Design review: a minibinder for a Solirubrobacterales cupin domain-containing protein

Target sequence: MTGFSTVNLLEIEDSTGDRAPGMEARFGRKHLNSRDLGVSLFRYAPNLRSPMAHSHREQEEAYVVVAGSGRVLLDDQVQDLHQWDVVRVAPEIVRAFEAGPNGLDIIAIGGPKPPEGDGVPGTAAWPDAQ

Starting binder sequence: GFTKEEVEILKKLLGGVDIDAIVADESPDADIIKETLRVLVKEYKKGIPQEESIEFVRNVLKEDLEEAAEILNEMINP

A model of the two together, with the target as the first chain:
Amino acid sequence: MTGFSTVNLLEIEDSTGDRAPGMEARFGRKHLNSRDLGVSLFRYAPNLRSPMAHSHREQEEAYVVVAGSGRVLLDDQVQDLHQWDVVRVAPEIVRAFEAGPNGLDIIAIGGPKPPEGDGVPGTAAWPDAQ
Amino acid sequence: GFTKEEVEILKKLLGGVDIDAIVADESPDADIIKETLRVLVKEYKKGIPQEESIEFVRNVLKEDLEEAAEILNEMINP
């Protein structure tokens, strides 16, 4: 592993392809060959919700809103998100995102994780899902 | 494992997916898929609308099991 690396997140392939229309997910960890850091870009078209909620076994994560606005679901609570908000999320908290009327771009930052993965699918309890 | 009721729910939600084959698969690749399916069953029983989640999972499970597991792991392991 070299001492430094650079990637433009927009040059990374969108992992969602056609499976989640209106969403992009671009994962930097492997493209940076990073040992301890995950840095990824998630983009959501206007009003779109994450197709999956999830939590983690070990990873604390932070999410930086770099464009647009929206909401984040944190277990059963909802917070509004505005540009340059940073949300820190403990591993066990189930999280999902909803883009506002102008879309939502976030940078997800994760700590060290097991090679086999750390994420756990979770239930999205959005308050208007009843 | 999955109960008969849970399998029936999954067959309703994920038409075109061989649920019986997935449930029977004991490989490590099937683990993330089964965890995802358990979430769908739980949401269905609670009456939570989840059309986007169902469509996403249906699309992913059109791939072979190893590729489907890779996609699901990438989506929740940034």

All structures and binding effects described here are computational predictions, and none comes from an experiment.

1. E43→M, F56→L and E67→L give a variant that ranks far worse than the baseline, the starting design. No reliable binding mode emerges, so only the old contacts can guide a reading. Binder F56 in helix 4 lies against target R19, A20, P51 and M52, E43 in helix 3 hydrogen-bonds to the backbone of target A124, and E67 in helix 5 only grazes target R19. Leucine covers less surface than phenylalanine and methionine is a poor hydrogen-bond partner, so either could contribute. The baseline stays.

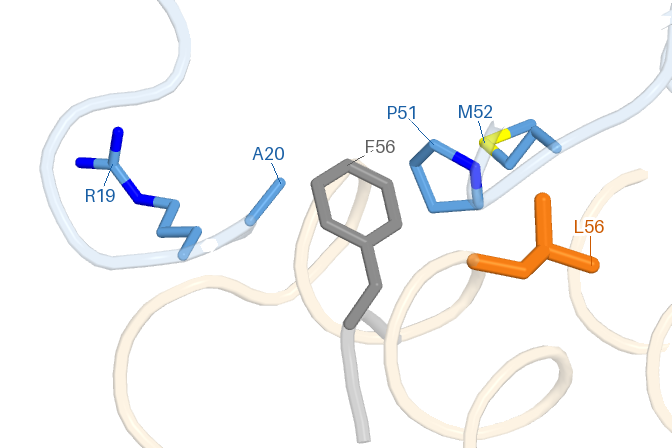
F56→L, laid onto the earlier pose beside target R19, A20, P51 and M52, with the old side chain gray, the new one orange and target residues blue. Only one of the repeated predictions is pictured each time, with dashes for its possible hydrogen bonds; the discussion ignores those that don't recur across predictions.

2. With E35→Q, E43→Y and F56→M, predicted affinity is lower, and the variant is dropped. In the baseline, E35 of helix 3 rests against target P121. The modelled placement is again uncertain, leaving the new contacts unknown. Flexible methionine may be a poor stand-in for the flat ring of F56, but binder position 43 changes here too, so the effects cannot be separated.

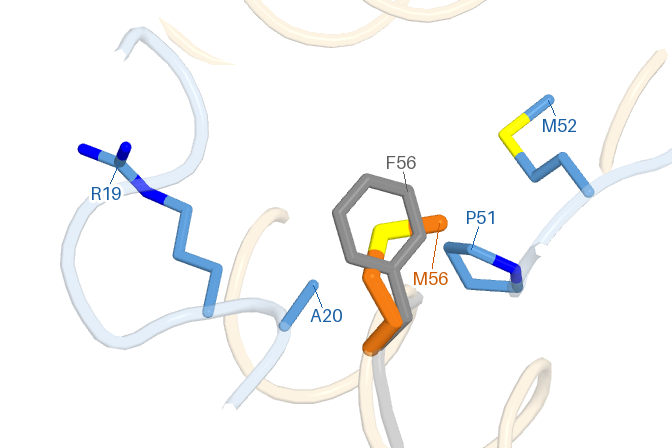
F56→M, laid onto the earlier pose, with target R19, A20, P51 and M52.

3. The pair E43→H and I48→N ranks about level with the baseline and is not kept. Histidine preserves the hydrogen bond to the backbone of target A124 and lies against T123 and A124, which suggests that this position does not need a negative charge. Binder I48, in a loop, only skims the target, and asparagine makes no lasting contact there.

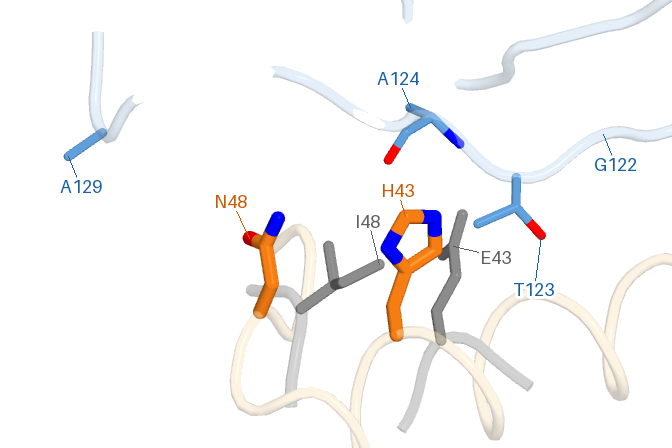
E43→H and I48→N near target G122, T123, A124 and A129.

4. V39→M, P49→V and I71→S leave predicted affinity essentially unchanged, so the baseline stands. In helix 3, methionine keeps the contact of V39 with target G122 but gives up P121. The loop substitution removes a contact with target A129, while serine in helix 5 still reaches target R19. Neither binder P49 nor the hydrophobic bulk of I71 appears essential.

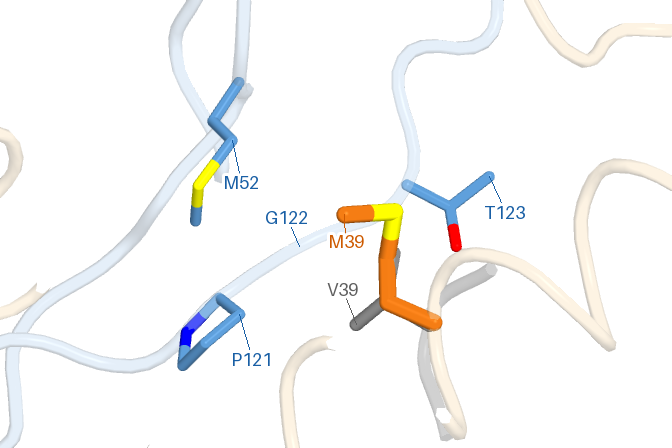
V39→M with target M52, P121, G122 and T123.

5. A variant carrying P49→T, E67→R and E74→Y is inferior by the score and is set aside. It cannot be placed on the target with confidence. Binder E74 in helix 5 had been in contact with target F27, and arginine at binder position 67 would bring a positive charge near target R19. Crowding or repulsion is possible, but the contacts do not settle the cause.

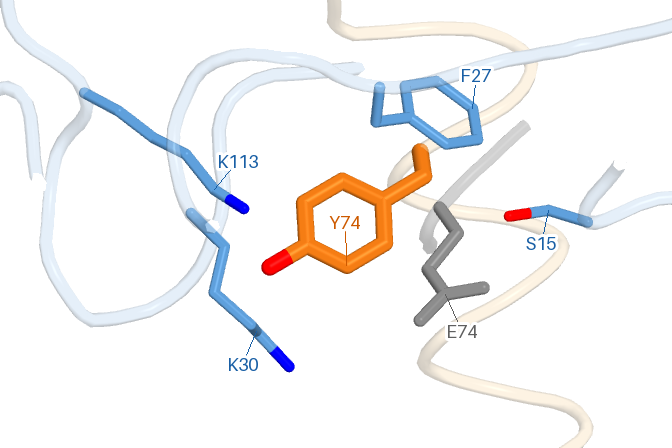
E74→Y with target S15, F27, K30 and K113.

6. P49→A, M75→N and I76→N are expected to make a much weaker binder, and none is retained. In the baseline, helix 5 sets M75 against target T16 and M23, and I76 against H54, G119, V120 and P121. The variant has no dependable modelled arrangement. Replacing neighbouring hydrophobic side chains with small amides plausibly removes much of this packing, since a buried amide is costly without hydrogen-bond partners.

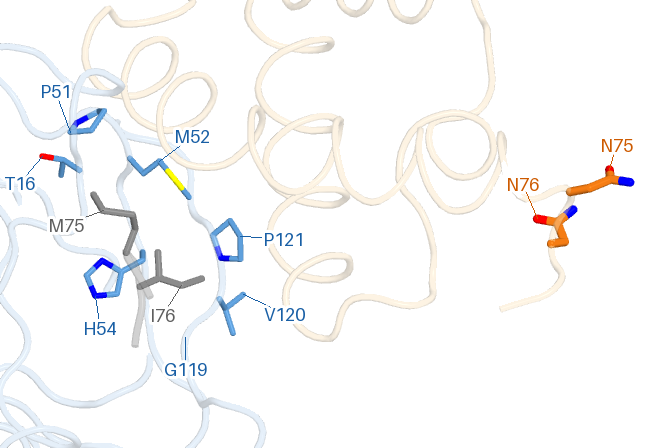
I76→N and M75→N, laid onto the earlier pose, with target T16, P51, M52, H54, G119, V120 and P121.

7. After G47→E, V60→L and E63→K, the ranking hardly moves and the baseline is kept. Neither the new loop glutamate nor the leucine in helix 4 holds a contact with the target. Binder E63, in a loop, trades its salt bridge to target R19 for a nearby like charge, and the hydrogen bond from binder E43 to target A124 also disappears. The contacts do not explain the even result, though it suggests that neither interaction is indispensable.

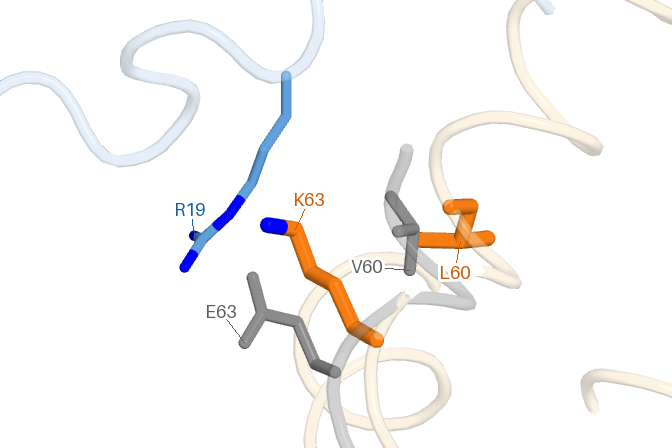
E63→K and V60→L beside target R19.

8. Predicted affinity is far lower with V39→Q and G47→L, which are discarded. The model finds no trustworthy fit. A polar amide may sit poorly where binder V39 meets target P121 and G122, a spot that accepts methionine in variant 4. Binder G47 makes no stable target contact, but leucine could strain its loop, although glutamate is tolerated there in variant 7.

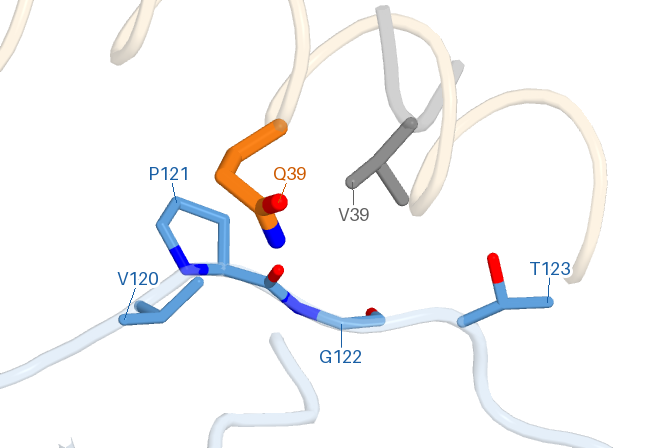
V39→Q, laid onto the earlier pose, with target V120, P121, G122 and T123.

9. V39→L, N59→Y and E63→N together rank worse, leaving the starting design as the baseline. Binder N59 in helix 4 and E63 both engage target R19 before the change, and the position of the binder afterwards is uncertain. Since variant 7 tolerates losing the salt bridge, the bulk of tyrosine or the shape of leucine against target P121 may matter more, but neither is isolated.

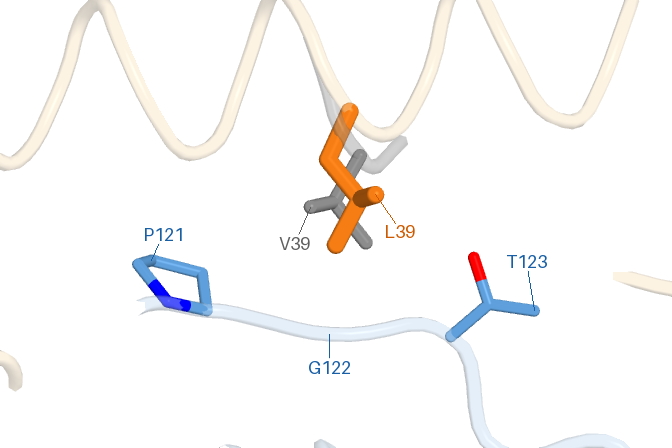
V39→L with target P121, G122 and T123.

10. The combination K42→E, L72→F and P78→F ranks far better and becomes the baseline. At the binder's C terminus, proline had reached target F27 and F42, and phenylalanine extends that contact to H54, E61 and A108, apparently filling more of a partly aromatic pocket. Binder E42 in helix 3 hydrogen-bonds to target T123, which lysine scarcely reached. F72 in helix 5 keeps the contact with target M52, which binder M75 now shares. The terminal ring is an appealing explanation, but the gain belongs to the set.

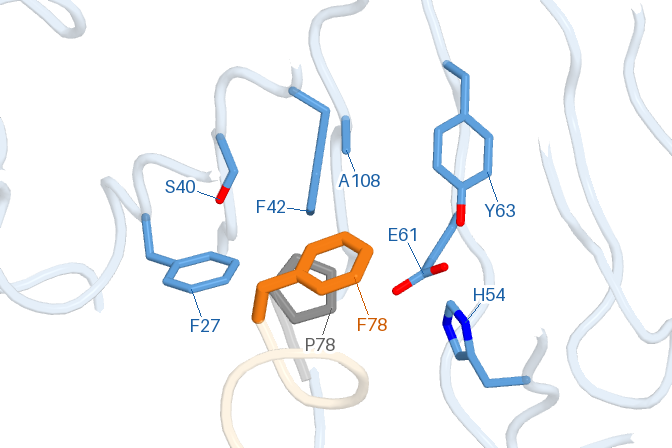
P78→F with target F27, S40, F42, H54, E61, Y63 and A108.

11. With F56→Y and F72→Y, the design is expected to be a much weaker binder, so both phenylalanines stay. The tyrosines keep the same partners: target R19, A20, P51 and M52 for binder position 56, and M52 for position 72. Elsewhere, the salt bridge from binder E63 and a backbone hydrogen bond from binder I76 to target H56 are lost. The added hydroxyls may be hard to accommodate around M52, though the contacts alone do not account for so large a drop.

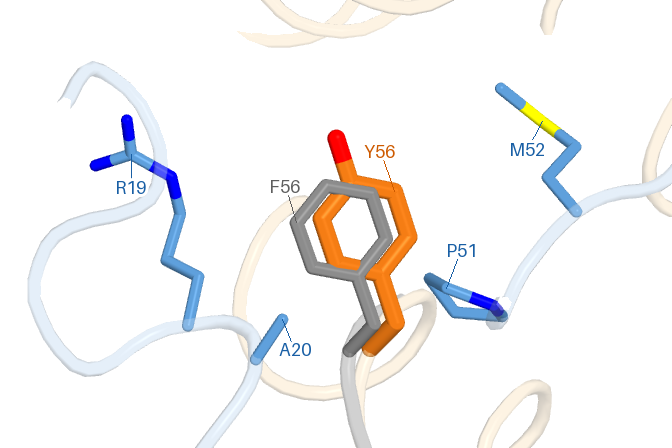
F56→Y with target R19, A20, P51 and M52.

12. N59→W and N77→L produce a variant that is far inferior by the score and is not carried forward. Binder N77, in the terminal loop, hydrogen-bonds to the backbone of target D118 and G119. Leucine cannot do this and lies against target F27 instead. Tryptophan touches target D18 and R19 but loses the hydrogen bond from N59 to the R19 backbone. The whole binder shifts, suggesting that one or both asparagines help hold it in register.

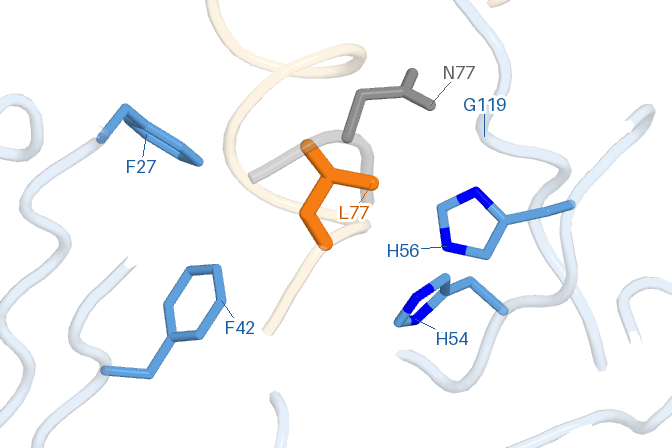
N77→L, with the old binder laid onto the new pose, near target F27, F42, H54, H56 and G119.

13. Predicted affinity is higher with E6→D and E52→S, and both enter the baseline. In helix 4, binder E52 had simply leaned against target L48. Serine hydrogen-bonds to the backbone of target R49 and engages target Q130 through both its side chain and its backbone. A short polar residue seems to suit this close approach. Position 6 in helix 1 has no persistent target contact before or after, so serine is the likelier contributor, although it is not tested alone.

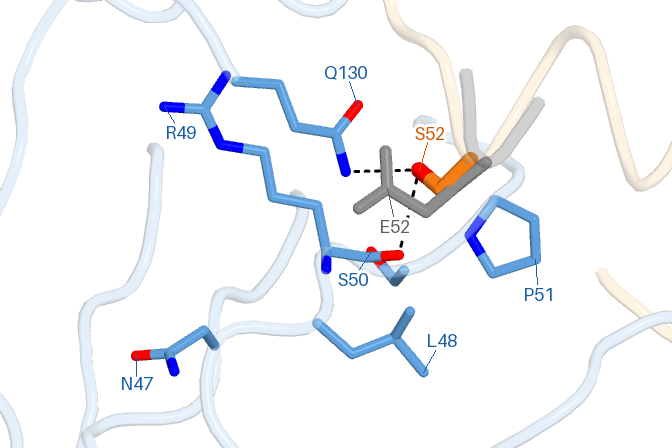
E52→S with target N47, L48, R49, S50, P51 and Q130.

14. The variant with E43→T and E74→M ranks worse, and both glutamates remain. Threonine touches target T123 but lacks the hydrogen bond to the A124 backbone, perhaps because it is too short. Methionine lies against target F27, which E74 only brushes in this baseline. The added nonpolar contact brings no net benefit, and the lost bond is an uncertain explanation because variant 7 tolerates its absence.

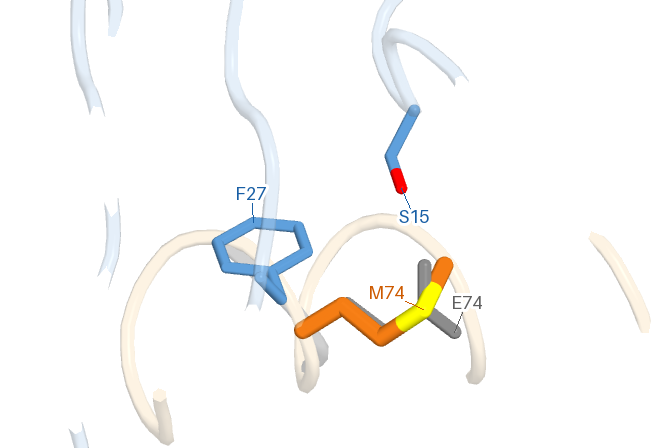
E74→M with target S15 and F27.

15. E35→Y and E42→F are expected to give a weaker binder and are not adopted. Tyrosine extends the contact with target P121 to V120. Phenylalanine at binder position 42 still meets target T123 but cannot hydrogen-bond to it. Binder I32 and E55 also lose touch with target P121 and P21, respectively. This face of helix 3 may gain less from aromatic bulk than from a well-placed polar group.

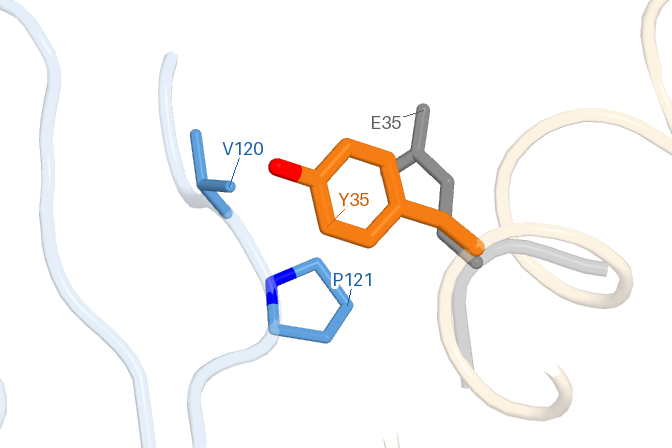
E35→Y with target V120 and P121.

16. For E42→T, N59→Y and I76→Y, predicted affinity is far lower, and the baseline holds. Threonine hardly reaches target T123, and Y59 stays beside target R19 without the backbone hydrogen bond. Y76 keeps target M52, H54, G119 and P121 but loses V120, while binder F72 parts from M52 and the salt bridge from binder E63 breaks. The lost hydrogen bonds and an oversized ring at position 76 could each contribute.

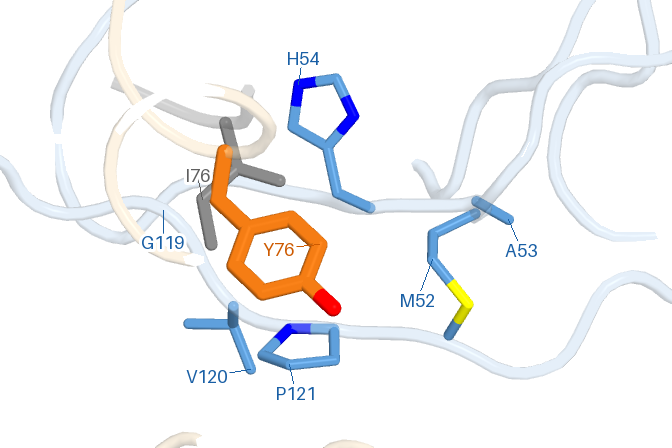
I76→Y with target M52, A53, H54, G119, V120 and P121.

17. E63→V, I71→W and N77→I rank far worse, and the baseline is unchanged. Valine removes the salt bridge to target R19, while tryptophan spreads across target S15, T16 and R19. Isoleucine gives up the hydrogen bonds to target D118 and G119 and only grazes H54 and Y63. The binder shifts, and its S52 loses the bond to target R49. As in variant 12, displacement accompanies a hydrophobic residue at position 77, though both variants also add a tryptophan near R19.

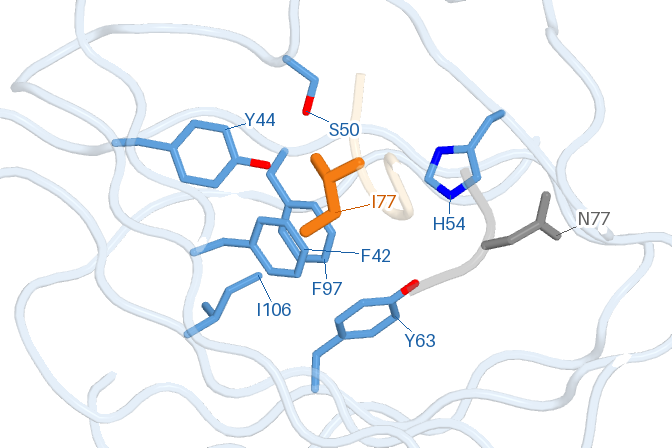
N77→I, with the old binder laid onto the new pose, near target F42, Y44, S50, H54, Y63, F97 and I106.

The best design overall is variant 13, which carries E6→D, K42→E, E52→S, L72→F and P78→F. It ranks far better than the starting design, and its interface is predicted with confidence.

Final binder sequence: GFTKEDVEILKKLLGGVDIDAIVADESPDADIIKETLRVLVEEYKKGIPQESSIEFVRNVLKEDLEEAAEIFNEMINF

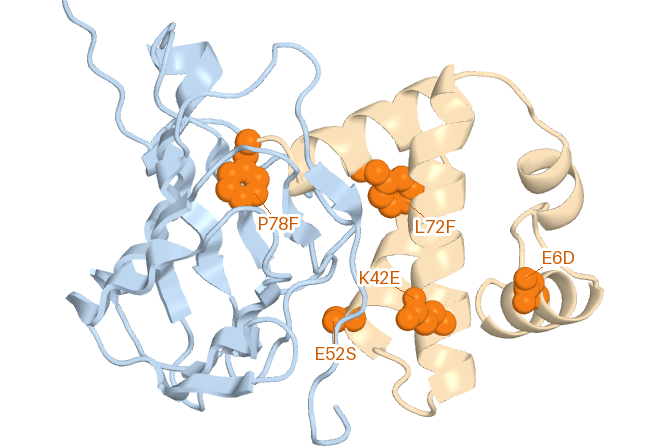
The final complex, with the target pale blue, the binder pale orange and the side chains that differ from the start shown as orange spheres.

The predictions favor a binder with a hydrophobic centre held in place by short hydrogen-bonding side chains, although every position is judged from combined substitutions. Binder F78 occupies the pocket formed by target F27, F42, H54, E61 and A108. Binder F56, F72, M75 and I76 gather around target M52, with F56 also covering R19, A20 and P51, and I76 reaching H54 and G119 to P121. Phenylalanine is the favored ring, and positions 75 and 76 appear to suit aliphatic side chains. A nonpolar residue such as valine fits binder position 39, against target P121 and G122.

Around that centre, the predictions favor binder N77 for the backbone of target D118 and G119, N59 for the backbone of R19, S52 for R49 and Q130, and E42 for T123. Position 43 accepts glutamate or histidine, either of which can bond to the target A124 backbone. Binder E63 and E67 pair with target R19 in the final model, though the E63 salt bridge and the loop residues at 48 and 49 look dispensable in the starting design. The changes to avoid are those found in poorly ranked variants: tyrosine at binder positions 56 and 72 together or at 76, non-aromatic residues at 56, amides at 39, 75 and 76, large rings at 59, and hydrophobic replacements for N77 or E42.